The target, a polymerase nucleotidyl transferase domain-containing protein from the TACK group: MLRGFLRRVIEREKLREERLREIASRFNMTIVLFGSRARGKSTPASDYDLLVIYDDPAELEELLRELRSARIPADVHAFNLAEALNTMPTSTIILDALEEGVVLREGISLKPLRERLVALKSAGYRKEAEGWVMRIGERCSGGLRSCQVISPGAD

The starting design, a 65-residue minibinder: QERELTLDIGNRRVPIPLLNRPPEIEIRMLKKTGMNQFVVDGEVKVEFTPEDAKRLLKKYFKVFQ

The site centred on the target strand from W132 to R135. The binder's third strand ran alongside it, with I25, I27 and M29 making backbone hydrogen bonds to the strand and the loop after it. Other binder residues rested on the target's P89 and T90, and on L144, C147 and V149 near its C-terminus. None of these binders was made or tested, so all structures and binding effects are predictions.

Each variant was compared with the parent sequence, meaning the best design up to that point.

## Variant 1: I25N

Binder I25 packed against target I136, G137 and L144, and its backbone bonded to the first two. The predicted effect of asparagine was strongly negative, and the edit was dropped. The binder could no longer be placed reliably, probably because a polar amide suited this hydrophobic patch poorly.

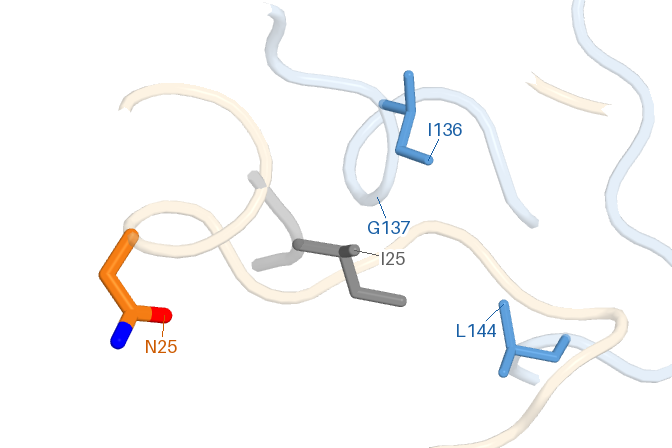
I25N laid onto the parent's pose, with the old side chain in gray, the new one in orange, and target I136, G137 and L144 in blue. Throughout, dashed lines are the polar contacts of just the one model drawn; the text counts only contacts that most of the models share.

## Variant 2: E26W

In the binder's third strand, E26 lay against target V133 and R135 and formed a salt bridge with the arginine. Tryptophan scored far below the parent sequence and was discarded. No dependable pose emerged, and the lost charge pair was a likely cause.

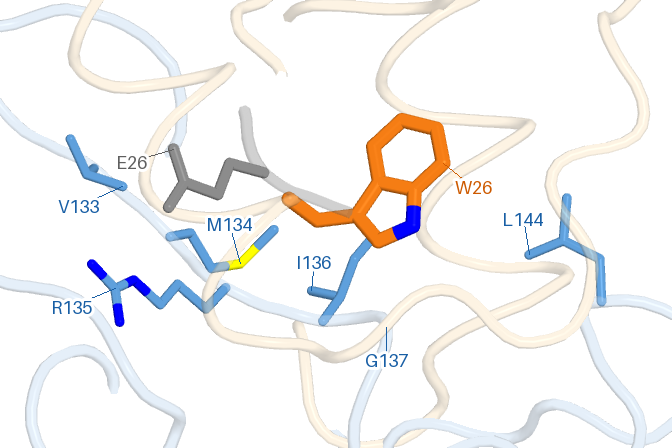
E26W on the parent's pose, with target V133 to G137 and L144.

## Variant 3: I27T

Binder I27, midway along the strand, shared backbone hydrogen bonding with target M134. Threonine was predicted to diminish binding sharply, so isoleucine stayed. The variant's placement was uncertain. Threonine can make the same backbone bonds, which suggests that isoleucine's hydrophobic bulk mattered, perhaps in holding the strand in shape.

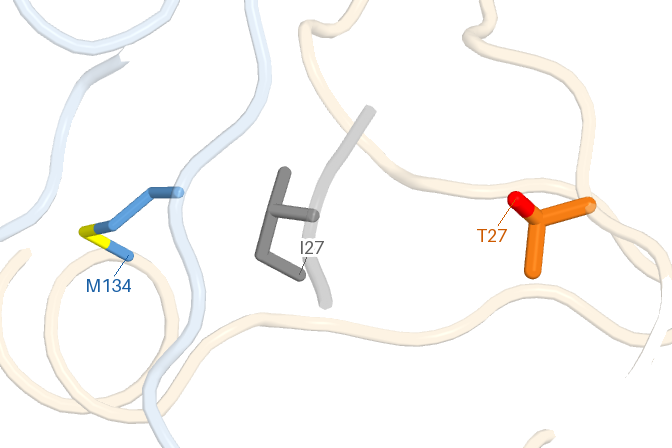
I27T on the parent's pose, with target M134.

## Variant 4: E26A

Alanine trimmed away the binder side chain that had reached target V133 and R135. The predicted effect was large and negative, leaving the parent sequence unchanged. There was no convincing pose. With a small residue faring as badly as a bulky one, the missing carboxylate seemed a better explanation than crowding.

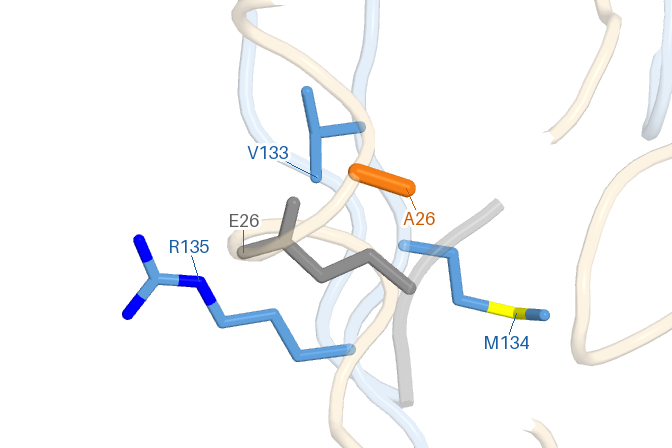
E26A on the parent's pose, with target V133, M134 and R135.

## Variant 5: K62I

Binder K62, in the C-terminal loop, only grazed target Q148. Isoleucine scored below the parent sequence and was not kept. The pose became uncertain, which so faint a contact does not explain. This loop position may prefer a flexible, charged side chain.

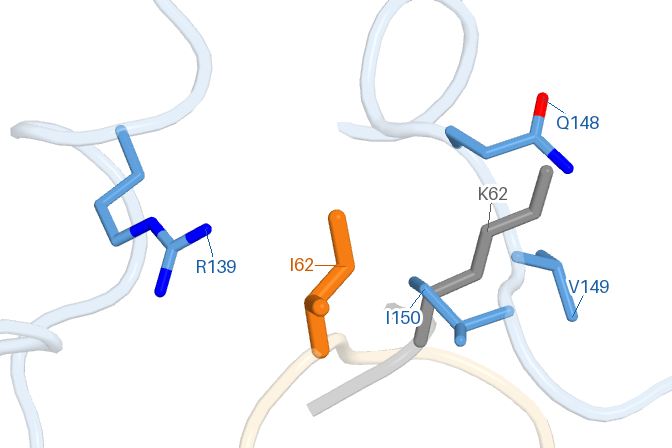
K62I with target R139, Q148, V149 and I150.

## Variant 6: E26P

Proline replaced the binder glutamate that touched target V133 and paired with R135. Predicted binding fell steeply, and the edit was set aside. The complex could not be modelled with confidence. Besides removing the charge, proline restricts the backbone and may have distorted the strand.

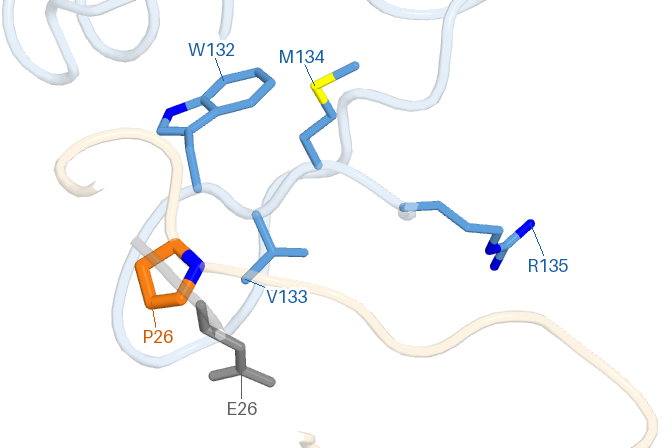
E26P with target W132 to R135.

## Variant 7: K62R

Arginine took the place of the binder loop lysine at the edge of target Q148. The variant scored about level with the parent sequence, which was retained. R62 just brushed target R145. Set beside K62I, this suggested that a long, positive side chain was acceptable here while contributing little direct contact.

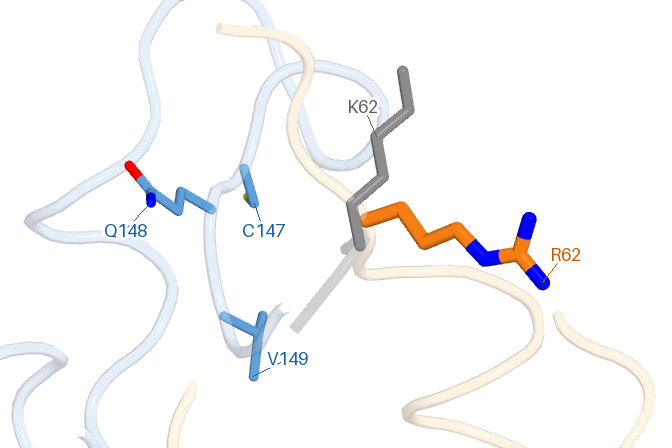
K62R with target C147, Q148 and V149.

## Variant 8: L30Y

Binder L30, at the end of the third strand, made marginal contact with target T92 and E130. The predicted effect of tyrosine was neutral, and it was not carried forward. Y30 packed against target E130 and the pose shifted. Binder M29 traded target Y125, W132 and V133 for T92 and M134, while binder L57 reached target T90. The gains and losses may have cancelled.

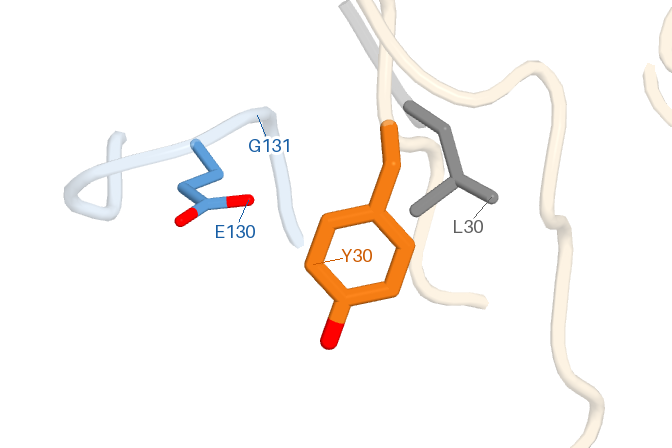
L30Y with target E130 and G131.

## Variant 9: L7I

In the binder's first strand, L7 leaned on target L144. Isoleucine left predicted binding essentially unchanged, so leucine remained. I7 had no consistent target contact. Binder N36 and P50 lost their hold on target T90, and binder K31 gained packing with target G131. The lost contacts were apparently dispensable or compensated.

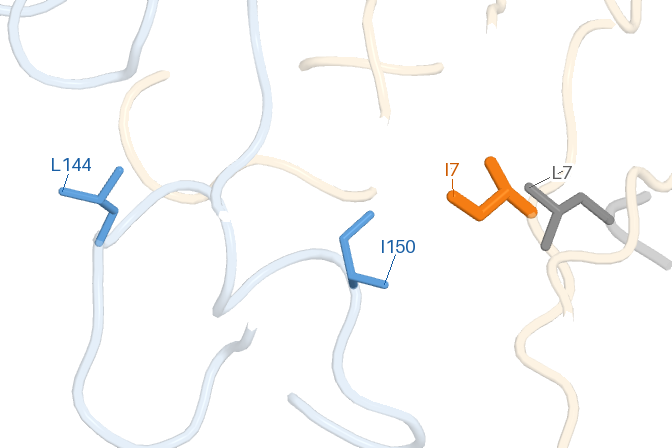
L7I with target L144 and I150.

## Variant 10: E26I

Isoleucine, a good strand former, replaced binder E26 beside target V133 and R135. It scored far below the parent sequence and was dropped. No trustworthy pose was found, suggesting that strand preference and hydrophobic surface could not stand in for the salt bridge.

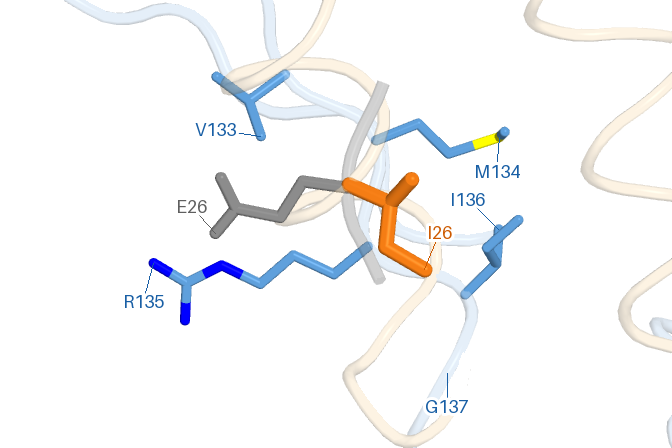
E26I on the parent's pose, with target V133 to G137.

## Variant 11: K31L

Binder K31, in the loop after the third strand, bonded through its backbone to target E130 and sat near the like charges of target R39 and K127. Leucine was predicted to diminish binding greatly, and lysine was kept. The variant had no reliable placement. Lysine may have suited acidic target neighbours such as D96 and E130 enough to outweigh any repulsion.

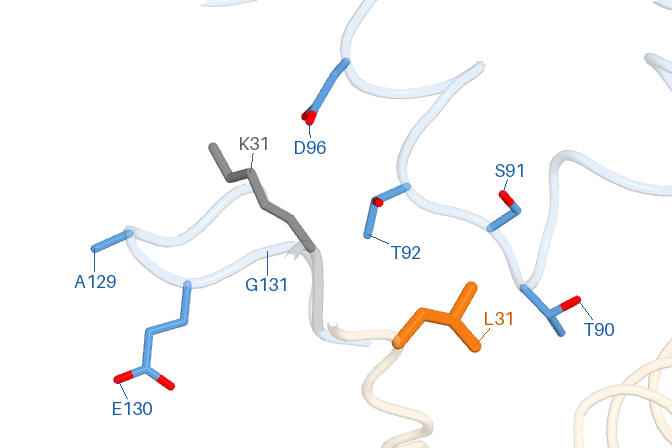
K31L on the parent's pose, with target residues including T92, D96, E130 and G131.

## Variant 12: E26L

Leucine offered a similar size to binder E26, without the charge, against target V133 and R135. The predicted effect was strongly negative, and the parent sequence stood. The pose was again unresolved. Replacements of very different shapes had all lost ground, pointing to the negative charge as the feature that mattered.

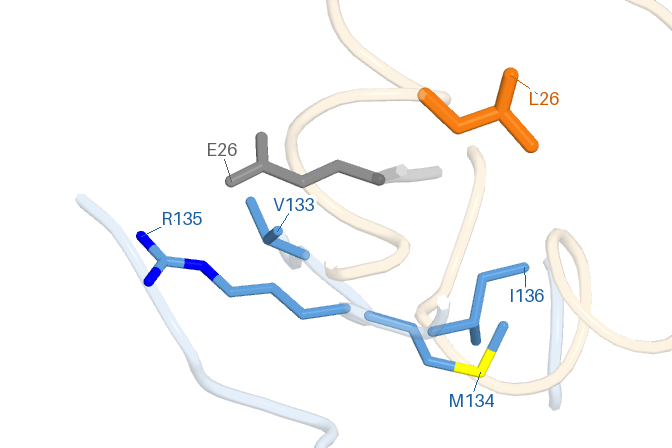
E26L on the parent's pose, with target V133 to I136.

## Variant 13: M29F

Binder M29, in the third strand, nestled among target T90, Y125, W132 and V133, with backbone bonding to W132. Phenylalanine was predicted to boost binding greatly, and this variant became the parent sequence.

F29 kept the backbone pairing and the packing with T90, Y125 and W132. Binder K31 gained contact with target G131, and binder F61 with target M134, while binder N36 and P50 let go of T90. A rigid aromatic ring probably filled this tyrosine- and tryptophan-lined patch better than flexible methionine.

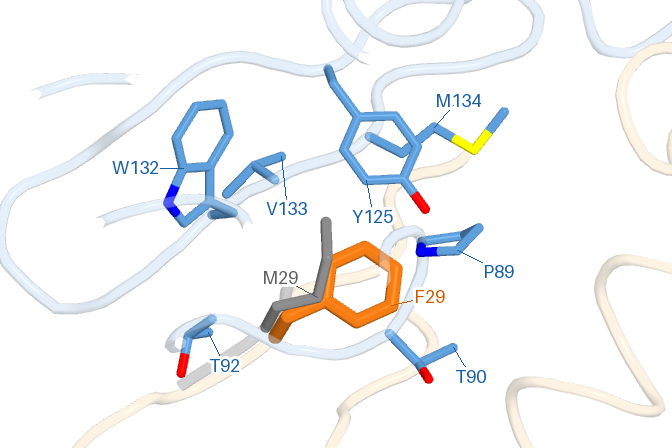
M29F with target residues including T90, Y125, W132 and M134.

## Variant 14: Y60N

Y60, in the binder's helix, had no persistent contact with the target. With asparagine there, the variant scored far above the parent sequence, and M29F/Y60N was carried forward.

N60 packed against target V149 in a shifted pose. Binder R3 formed a salt bridge with target E138, and binder E4 made backbone hydrogen bonds with target R145 and C147. Binder A53 left target T90. Binder E26 lost target R135, though in this pose it had a salt bridge with target R126. Removing the bulky ring may have let the target's C-terminal segment settle against the binder, so the benefit probably extended beyond N60's own contact.

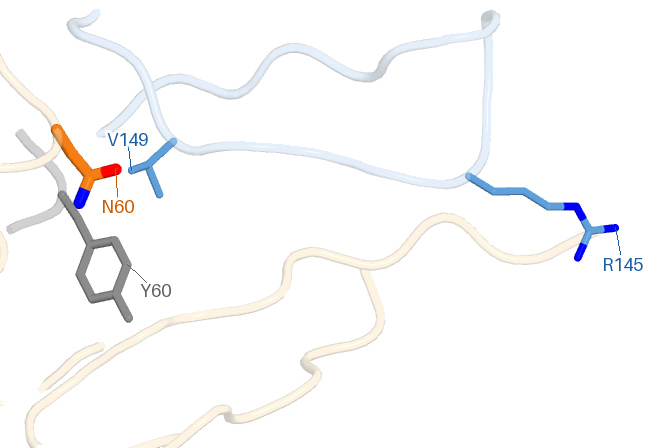
Y60N with target R145 and V149.

## Variant 15: I25L

In the new parent sequence, binder I25 packed against target I136 and bonded to its backbone. The predicted effect of leucine was negative, so isoleucine stayed. L25 preserved both interactions, but binder E4 lost its backbone bond to target R145, and binder E26 moved away from target R126 and E128. Isoleucine's branching next to the backbone may have positioned the strand better.

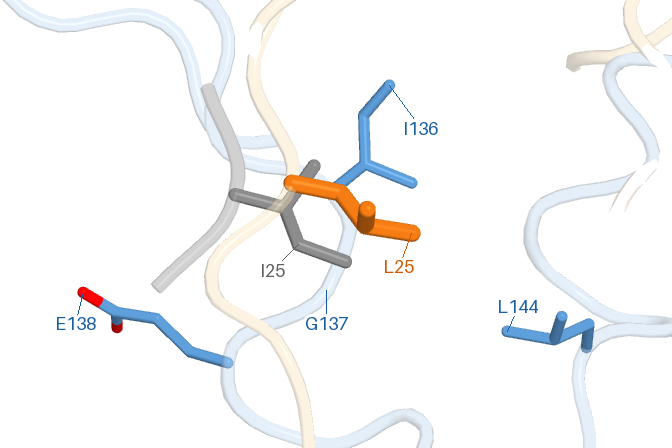
I25L with target I136, G137, E138 and L144.

## Variant 16: E2L

Binder E2, in the N-terminal loop, scarcely reached target R145. Leucine scored below the parent sequence and was not adopted. L2 found no steady partner and the pose moved, breaking binder R3's salt bridge to target E138 and binder E4's backbone bonds to target R145 and C147. The glutamate may have helped orient this end of the binder through attraction to R145.

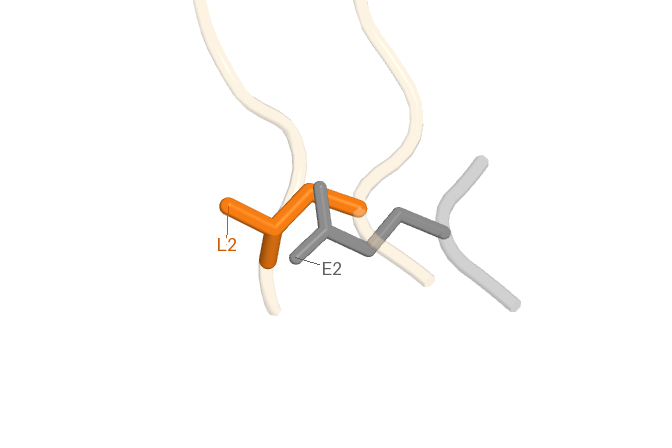
E2L, with no target residue close enough to be drawn.

## Variant 17: I25E

Glutamate put a charge where binder I25 had rested on target I136. It was predicted to diminish binding severely, and the parent sequence was retained. No credible pose remained. As with asparagine, a polar group was probably a poor match for the hydrophobic surface.

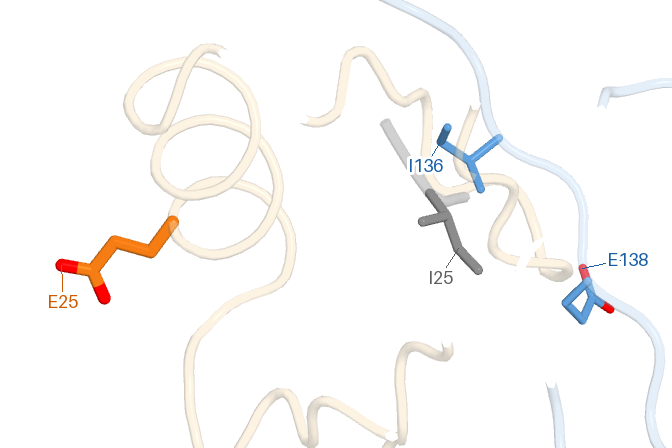
I25E on the parent's pose, with target I136 and E138.

## The final design

The best design was M29F/Y60N, which scored far above the start and had a confidently predicted interface.

Its sequence: QERELTLDIGNRRVPIPLLNRPPEIEIRFLKKTGMNQFVVDGEVKVEFTPEDAKRLLKKNFKVFQ

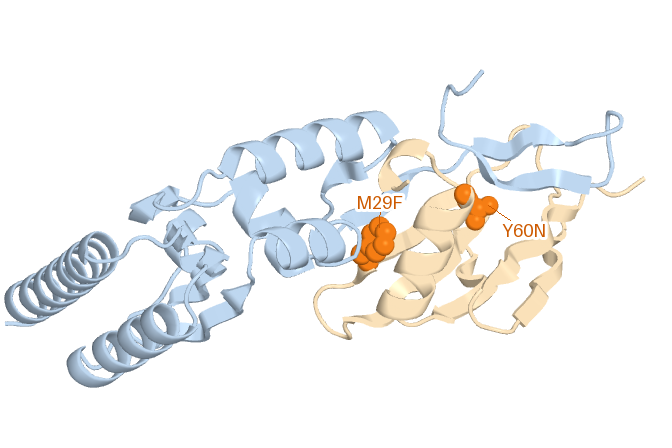
The whole final complex, with the target in pale blue, the binder in pale orange, and the side chains changed by M29F/Y60N as orange spheres.

## What this target wants from a binder

The predictions favored a binder strand paired with the target backbone from E130 to I136, through binder positions 25, 27 and 29 and the adjoining loop residue 31. They preferred isoleucine at 25 and 27 against target I136, glutamate at 26 within reach of a target arginine, phenylalanine at 29 against target Y125 and W132, and lysine at 31, which paired with target D96 in the final model.

Beyond the strand, they favored asparagine over bulky tyrosine at binder position 60, beside target V149, and a charged N-terminal stretch, E2 to E4, lying along target E138, R145 and C147. Binder F61 and F64 covered hydrophobic surface around target M134, although neither was varied.

The changes to avoid, by these predictions, were polar residues at binder positions 25 and 27, loss of the negative charge at 26, and aliphatic replacements for E2, K31 or K62. Even leucine for isoleucine at 25 carried a predicted cost.